# Sequential mutation of a nanobody against a DUF4127 family protein from Actinomycetes

The target surface that the binder covers is built mainly from two helical stretches, A38 to E46 and D67 to S75, with loop residues K34 to G37, L50, G51 and D65 alongside. It mixes apolar side chains (P35, V41, L50, V68, L72) with acidic ones (E46, D65, D67, D71, D74). The target is a DUF4127 family protein from Actinomycetes, and the sequence may be one domain of it.

Target sequence: METDPDTVVPRRLSEGLHGATLLTLHCDAGRPGKPFGANVVTRLGEAGLLGHVLWSTSCAPRDVDADVFRDLRDSGLYLVRLELDGIAGDAARLRELVVVVHSLRQLGLLVTYDLDLFDGRLRENLVVLRTIVADGTIPAVFRCGPVAGPLWLQRFRDDLVGAVAGYLELSGQLADAWADVIVGERLLRGLKGVAAHRIALQRLTLRVNLELLDLVGDSLRDHELHGRTPLLAAELIGPRVDCLTDSMLALRNRFLSVNAASLPAGRIRR

The binder is a 114-residue nanobody whose three variable loops are CDR1, CDR2 and CDR3.

Starting binder sequence: QVQLVETGGGLVQPGGSLRLSCTASGFTFSTGFMTWYRQAPGKQRELVAVIFLNKGITNYTDSVRGRFTISRDNTKNMVYLQMNSLKPEDTAVYYCNVYRDGSWGQGTQVTVSS

Backbone model:
């Protein structure tokens, strides 16, 4: 095994709020026996990047210490991806997750997660998802991984993948919209309308979260009641996702327009 | 404005020791981290050590690990670099830095020579 939890992977930010090419780095920090924050800061310092880049990391919820992560935020950490393997069905670990997510949000960090919906605990994974995305500050996402189980579950998974694809793509775009807010706040001064924009984005994210998770939950219930592989009103999903996507784009464009004078020349709609 | 003042440099023989101090004015050490960097003549500035001010977690670049110790005293707003077993290649101007501050102080000269 050659993967170092301090591995730094440079990545260009996509065009967004500021239109500038900015580097973000992913630092894989979940390995036992390594000092989490000190290794990342040392690697950034050795590369001459400390104070000049924003970075993201993945870790288990138990690895989060609010005091340490405050220091990491000040070094450039902006996004934490929580690894949720094995958390479904454990009420104590779910309570810990809620506390961790709250702590990270209080620090002004973006939170996302990695979850395979089909790791053998589908109903319990839905409870986990509904819990962590309930306030609309985190877009609902999940993987539909391979199913080692009965044929009906494999078919359900395959049909669900098609049905949720548009919502999952939109959730990714919402995550980008949230990143624009956080990156803009960290790199720019005097942004206008930030609080109103965050509220509108939160409300839209919550709506998308509920629609996606209700689609999954209703599809599962229908299968359990009727023994078939249900797709709820599939012809309505595409137009509904398009409508929500247009709402997201309108929010982002309004925010960019309001702040056009505060951005470096040529940054808007490059 | 945060001001950083490095002291404790000097001339020392190989194998000797020095203790550098860094004082930050304009705020109280409570969160964040401090770094020590050094710059030899004609070289790029390089990282030496890091300390997180809240929990005291430390790390070092490989060339000084085991010889240098970074520490802090939050009640005095001080960070220290204890340098033992000094070598001629440790000769440099040493700087401390706190926060995402892009400003550098005057530094303190360390010269290791016979």
């Amino acid at each position: 095994m050659e993967t170092d939890p301090d591995t730094v992977v440079p990545r260009r930010l996509s065009e967004g709020l500021h239109g500038a090419t900015l580097l973000t780095l992913h630092c894989d920090a979940g390995r036992p026996g390594k000092p989490f924050g000190a290794n990342v800061v040392t690697r950034l310092g050795e590369a001459g990047l400390l104070g000049h880049v924003l970075w993201s990391t993945s870790c288990a919820p138990r690895d989060v210490d609010a005091d340490v992560f405050r220091d990491l935020r000040d070094s450039g950490l902006y996004l934490v991806r929580l690894e949720l393997d094995g958390i479904a069905g454990d009420a104590a670990r779910l309570r810990e997750l809620v506390v961790v997510v709250h702590s990270l949000r209080q620090l002004g960090l973006l939170v996302t997660y990695d979850l395979d919906l089909f790791d053998g605990r589908l109903r319990e994974n839905l409870v986990v998802l509904r819990t962590i995305v309930a306030d609309g500050t985190i877009p609902a996402v999940f993987r539909c991984g391979p199913v080692a189980g009965p044929l009906w579950l494999q078919r359900f998974r395959d049909d669900l993948v098609g049905a949720v694809a548009g919502y999952l793509e939109l959730s990714g775009q919402l995550a980008d919209a949230w990143a624009d807010v956080i990156v803009g706040e960290r790199l720019l001064r005097g942004l206008k309308g930030v609080a109103a924009h965050r509220i509108a984005l939160q409300r839209l994210t919550l709506r998308v979260n509920l629609e996606l998770l209700d689609l999954v939950g209703d599809s599962l219930r229908d299968h359990e009641l009727h023994g078939r592989t249900p797709l709820l009103a599939a012809e309505l999903i595409g137009p509904r996702v398009d409508c929500l996507t247009d709402s997201m784009l309108a929010l982002r464009n309004r925010f960019l327009s309001v702040n056009a004078a505060s951005l470096p020349a040529g940054r808007i709609r490059r | 404005q945060v001001q950083l003042v490095e002291t404790g440099g000097g001339l020392v023989q190989p194998g000797g020791s020095l203790r550098l101090s860094c004082t930050a004015s304009g705020f109280t050490f409570s969160t964040g981290f401090m770094t020590w960097y050094r710059q030899a003549p004609g070289k790029q500035r390089e990282l030496v050590a890091v300390i997180f001010l809240n929990k005291g977690i430390t790390n070092y670049t490989d060339s000084v690990r085991g010889r240098f110790t970074i520490s802090r005293d939050n009640t005095k707003n001080m960070v220290y670099l204890q340098m033992n077993s000094l070598k001629p290649e440790d000769t440099a101007v040493y700087y401390c830095n706190v926060y995402r501050d892009g400003s550098w102080g005057q530094g303190t000269q360390v010269t290791v020579s016979s």

All structures and outcomes here are computed: plausible predictions from a structural model, not measurements. Each step mutates the current lead, the best-ranked design so far, and is compared with it.

1. Step 1 combines N54S in CDR2 with Y99V in CDR3. Predicted affinity rises, and the double mutant becomes the current lead. N54 hydrogen-bonds to the target's D67; S54 bonds to the backbone of D67 and also to D71, through both its side chain and its backbone. Y99 has no steady target contact, whereas V99 rests against the target's L50. An apolar side chain plausibly suits that leucine, but the two contributions are not separated.

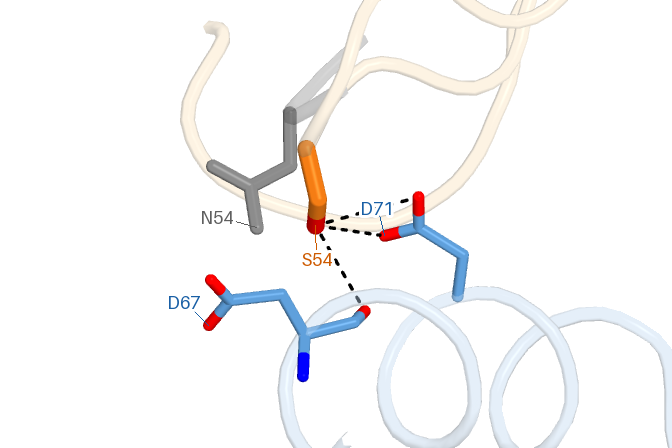
Close-up of N54S beside target residues D67 and D71, with the old side chain in gray, the new one in orange and the target in blue. These views use one predicted model apiece and draw its polar contacts as dashes; only those that persist from model to model count as bonds in the text.

2. Step 2 combines G32N in CDR1 with R100P in CDR3. The pair is predicted to destabilize the complex strongly, and the current lead stays. In the lead, the backbone of G32 hydrogen-bonds to the target's D71, and R100 forms a salt bridge with D74. The model offers no reliable placement for the double mutant, so its contacts cannot be read. Proline has no charge with which to replace that salt bridge, a likely part of the loss.

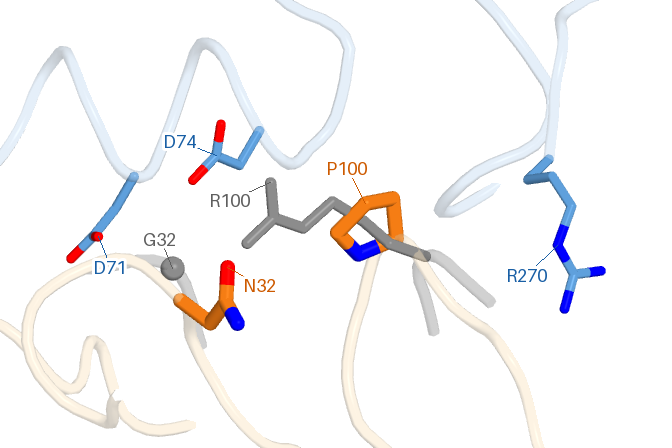
Close-up of G32N and R100P near target residues D71 and D74.

3. Step 3 makes a single mutation, F52K in CDR2. It ranks far lower, and the current lead is kept. F52 lies against A38, V41, D71 and L72 of the target, a largely apolar setting. K52 yields no dependable pose. The probable reason is that a charged lysine is a poor substitute for an apolar ring among alanine, valine and leucine, even with D71 nearby.

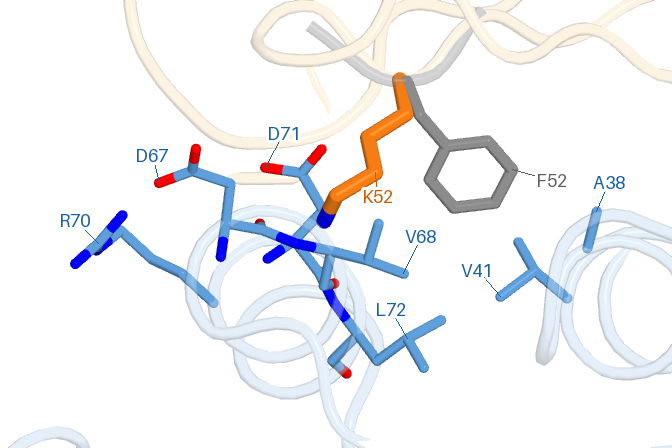
Close-up of F52K, the variant laid onto the earlier design's pose, with target residues A38, V41, D71 and L72.

4. Step 4 combines G32R in CDR1 with K55Y in CDR2. Together they are expected to reduce affinity severely, so the lead does not change. K55 forms a salt bridge with the target's D65 and touches D67; G32 supplies its backbone hydrogen bond to D71. The modelled interface of the variant is too uncertain to interpret. Uncharged tyrosine cannot keep the salt bridge, which may contribute, but the effect of G32R is not isolated.

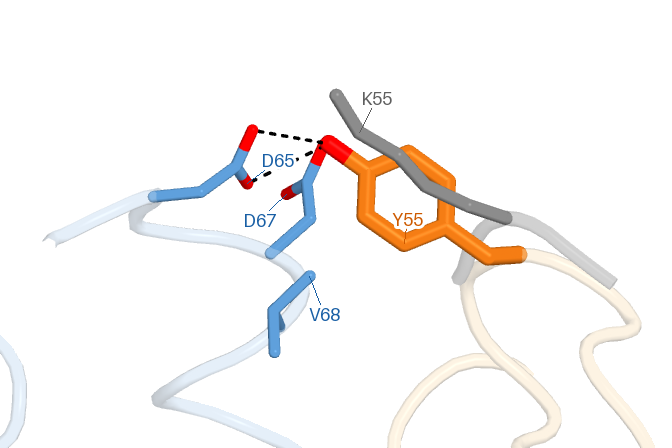
Close-up of K55Y with target residues D65, D67 and V68.

5. Step 5 combines T31S in CDR1 with R100K in CDR3. The pair is expected to enhance affinity, and it is carried forward as the current lead. T31 touches the target's R70; S31 keeps that contact and adds a hydrogen bond to D74. K100 retains the salt bridge that R100 makes with D74 and also lies against it. Fuller engagement of this acidic residue probably helps, though the share of each mutation is unknown.

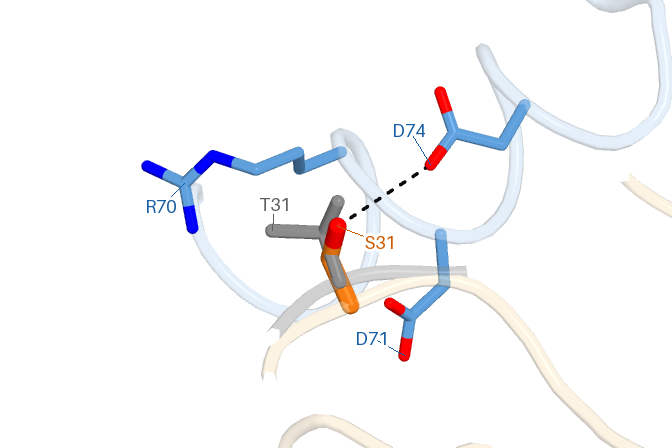
Close-up of T31S with target residues R70, D71 and D74.

6. Step 6 combines V99Y and K100R, neighbors in CDR3. Predicted affinity falls, and the current lead remains. Y99 reaches more of the target than V99 does, touching L50, G51, D74 and S75 rather than L50 alone. R100, however, has no steady contact, so the salt bridge of K100 with D74 disappears. That lost charge pairing may outweigh the wider reach of the tyrosine.

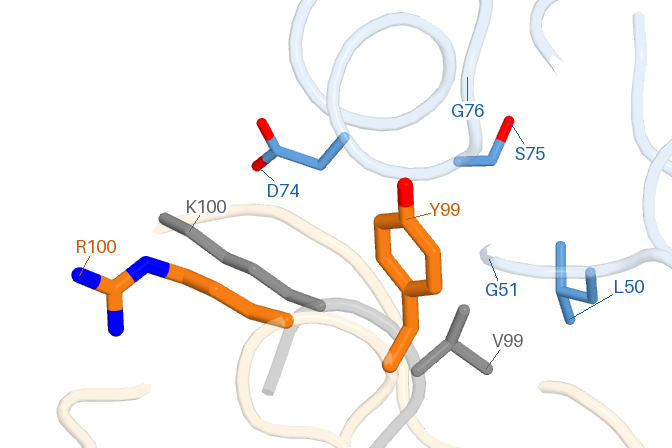
Close-up of V99Y and K100R with target residues L50, G51, D74 and S75.

7. Step 7 combines S31F in CDR1 with K55L in CDR2. The double mutant ranks far below the current lead, which is retained. S31 touches the target's R70 and hydrogen-bonds to D74, while K55 pairs with D65 and touches D67. No trustworthy pose emerges for the variant. Neither new side chain can form the polar interactions of the old one, a likely source of trouble that cannot be assigned to one position.

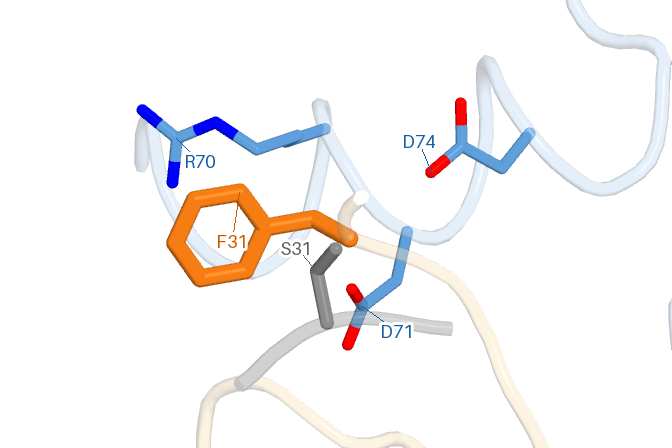
Close-up of S31F with target residues R70, D71 and D74.

8. Step 8 makes a single mutation, F52L in CDR2. It is predicted to stabilize the complex and becomes the current lead. L52 keeps contact with A38, D71 and L72 of the target but gives up V41 and V68. Nearby, the binder's V50 now meets V41 and T42, and F33 reaches D74. S31 loses its contacts with R70 and D74, and N59 its hydrogen bond to the backbone of A38. The smaller apolar side chain perhaps lets its neighbors settle better.

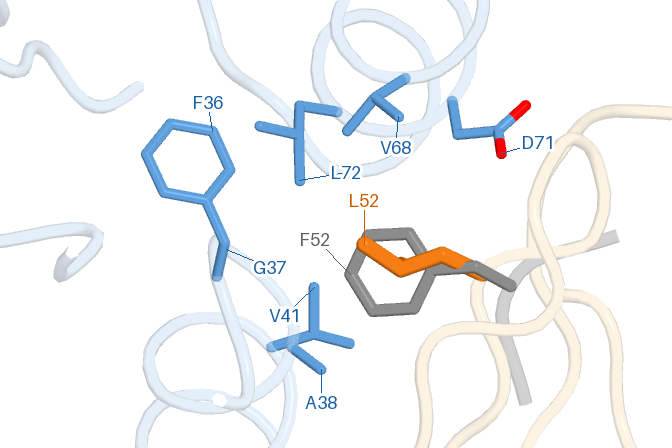
Close-up of F52L with target residues A38, V41, V68, D71 and L72.

9. Step 9 makes a single mutation, G32Y in CDR1. It is expected to hurt badly, and the lead is unchanged. The backbone hydrogen bond from G32 to the target's D71 is lost, and Y32 makes only slight contact with D74. S54 also loses its hydrogen bonding to D71, and L52 its contact with L72. New contacts from F33 and L53 to D71 do not compensate. A bulky ring probably disturbs a spot that glycine fits without a side chain.

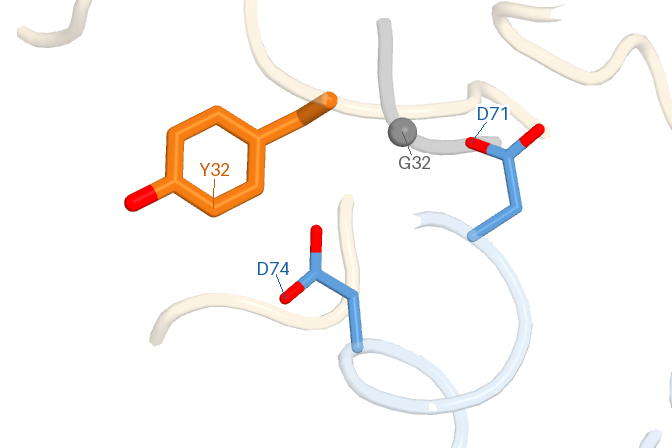
Close-up of G32Y with target residues D71 and D74.

10. Step 10 combines F33I in CDR1 with D101E in CDR3. Predicted affinity is essentially unchanged, and the current lead stays. F33 touches V41, L50, D74 and S75 of the target; I33 touches V41 and D71. Neither D101 nor E101 has a steady target contact. K100 gains a salt bridge with D74, while V50 loses T42. Exchanging one apolar residue for another may explain the small effect.

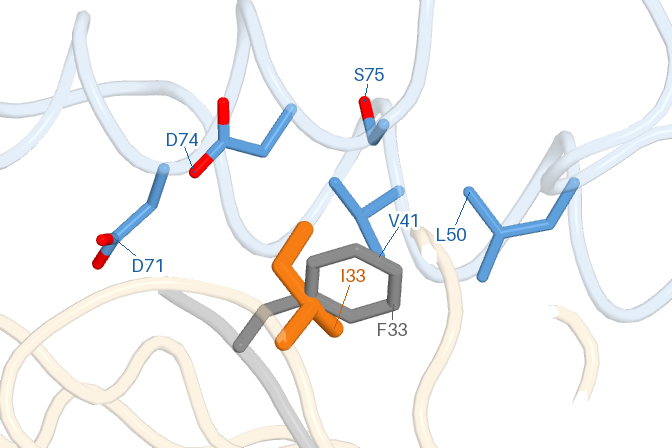
Close-up of F33I with target residues V41, L50, D71, D74 and S75.

11. Step 11 combines L52F and I57N, both in CDR2. The pair ranks far lower, leaving the current lead in place. F52 recovers contact with the target's V41, but N57 keeps only P35 and loses V68. The backbone hydrogen bond from L53 to D71 also goes, as does F33's contact with D74. Polar asparagine is probably a poor match for V68; step 8 already favors leucine over phenylalanine at 52, so both changes may contribute.

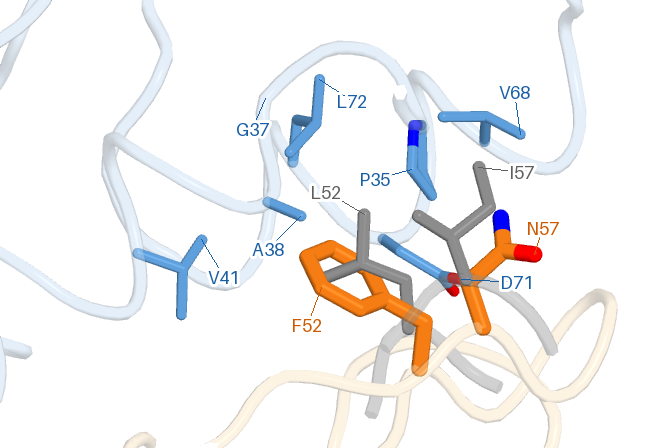
Close-up of L52F and I57N with target residues P35, A38, V41, V68, D71 and L72.

12. Step 12 combines S54Y and I57M in CDR2. Predicted affinity falls, and the current lead holds. Y54 still touches the target's D67 and keeps its backbone hydrogen bond to D71, but the side-chain hydrogen bonds of S54 to both residues are lost. M57 keeps V68 but not P35. K55 gains a backbone hydrogen bond to D71 as L53 loses one. The larger tyrosine apparently replaces serine's polar contacts poorly, though I57M may also matter.

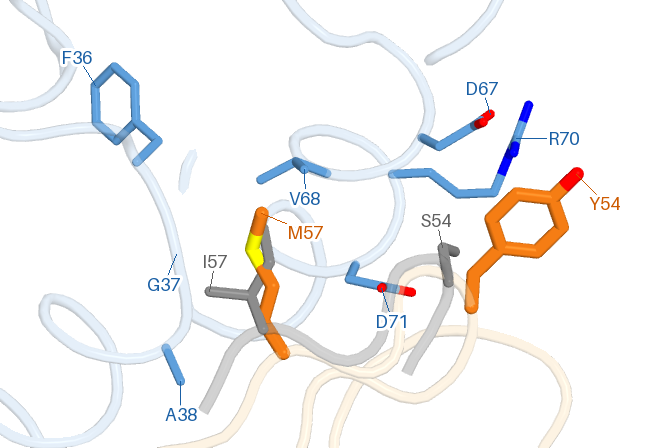
Close-up of S54Y and I57M with target residues D67, V68 and D71.

13. Step 13 combines G32S in CDR1 with V50L in CDR2. The pair is predicted to destabilize the complex greatly, and the current lead is kept. S32 touches D71 and D74 and hydrogen-bonds to D74, but the backbone bond to D71 is gone. The binder's L50 keeps the valine's contacts with the target's V41 and T42. K100 pairs with D74 yet sits near the like-charged R73. These contacts do not fully explain so large a drop.

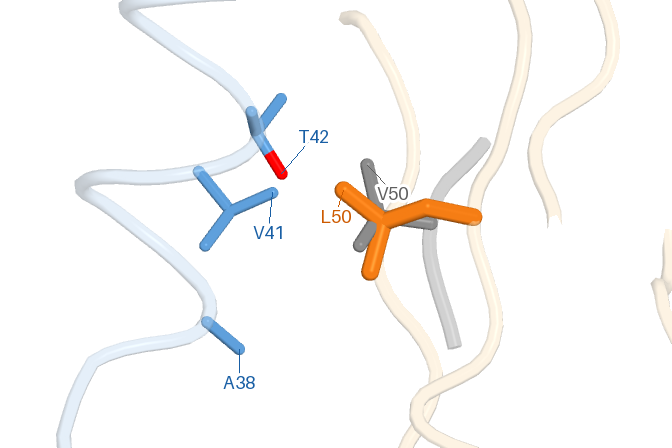
Close-up of V50L with target residues A38, V41 and T42.

14. Step 14 makes a single mutation, F33I in CDR1. It ranks level with the current lead, which stays. I33 touches V41, D71 and S75 of the target, giving up L50 and D74. V99 gains S75 and K100 gains D74, while L52 loses A38 and L72. The position seems to accept either apolar side chain, and comparison with step 10 suggests that D101E adds little either way.

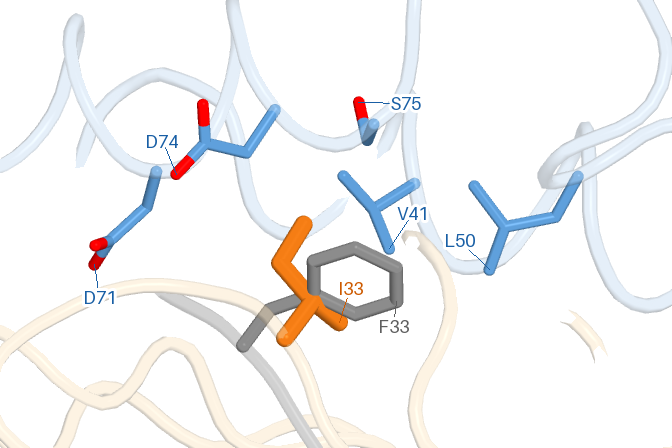
Close-up of F33I with target residues V41, L50, D71, D74 and S75.

15. Step 15 combines G32D in CDR1 with S54N in CDR2. Predicted affinity falls sharply, and the lead does not move. The current lead has the backbone bond from G32 to the target's D71 and the hydrogen bonds of S54 to D67 and D71. The variant's pose is too doubtful to show what replaces them. An added negative charge near D71 and D74 is likely to be repelled, but S54N is not tested alone.

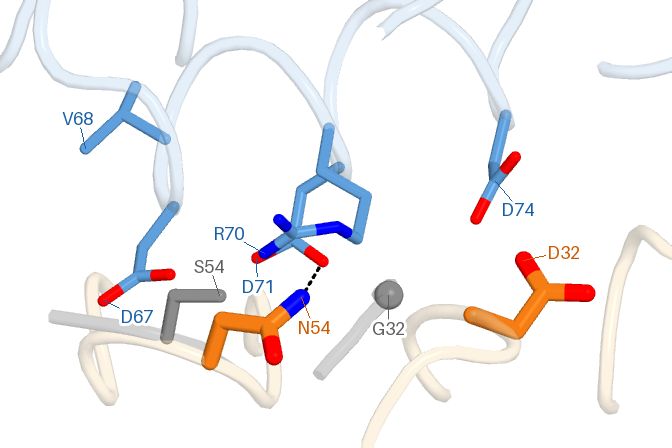
Close-up of G32D and S54N with target residues D67, D71 and D74.

16. Step 16 combines S54K and N59F in CDR2. The double mutant is expected to reduce affinity drastically, so the current lead stands. S54 hydrogen-bonds to D67 and D71 of the target; N59 hydrogen-bonds to T42 and touches P35 and A38. The model cannot place the variant with confidence. Phenylalanine has no side-chain group to hydrogen-bond with T42, a plausible cost, while the effect of lysine at 54 remains unresolved.

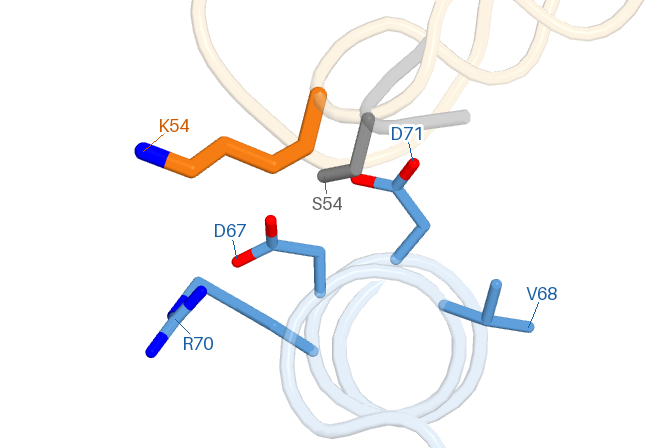
Close-up of S54K with target residues D67, V68, R70 and D71.

The best design overall is the lead established in step 8, which carries T31S, F52L, N54S, Y99V and R100K. It ranks far higher than the starting design in predicted affinity.

Final binder sequence: QVQLVETGGGLVQPGGSLRLSCTASGFTFSSGFMTWYRQAPGKQRELVAVILLSKGITNYTDSVRGRFTISRDNTKNMVYLQMNSLKPEDTAVYYCNVVKDGSWGQGTQVTVSS

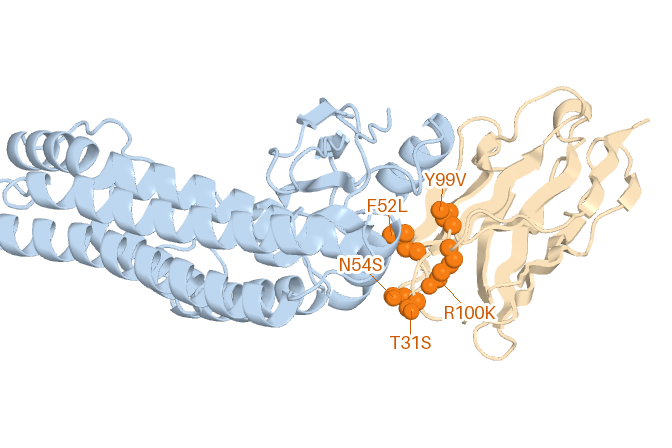
The whole final complex, with the target in pale blue, the binder in pale orange and the side chains that differ from the start as orange spheres.

**What this target wants from a binder**

The predictions favor a CDR1 and CDR2 surface that sets small polar groups against the acidic helix residues and modest apolar groups against the patch between them. Position 32 is best left as glycine: every replacement ranks far lower, and G32Y does so alone. Position 52 calls for an apolar side chain, with leucine preferred to phenylalanine and lysine strongly disfavored. Position 33 accepts phenylalanine or isoleucine.

Other lessons are less certain because mutations came together. Serine at 54 suits D67 and D71, and the pairs that replace it with tyrosine, asparagine or lysine all rank lower. Lysine at 55 is worth keeping opposite D65, isoleucine at 57 against P35 and V68, and asparagine at 59 near T42. Valine at 50 meets V41 and T42, but its one replacement came with a change at G32. In CDR3, valine at 99 fits L50. Lysine at 100 can pair with D74, but that contact is not steady in the final design, so its value remains open. The main things to avoid are side chains at 32, charge at 52 and loss of the polar contacts around D65, D67 and D71.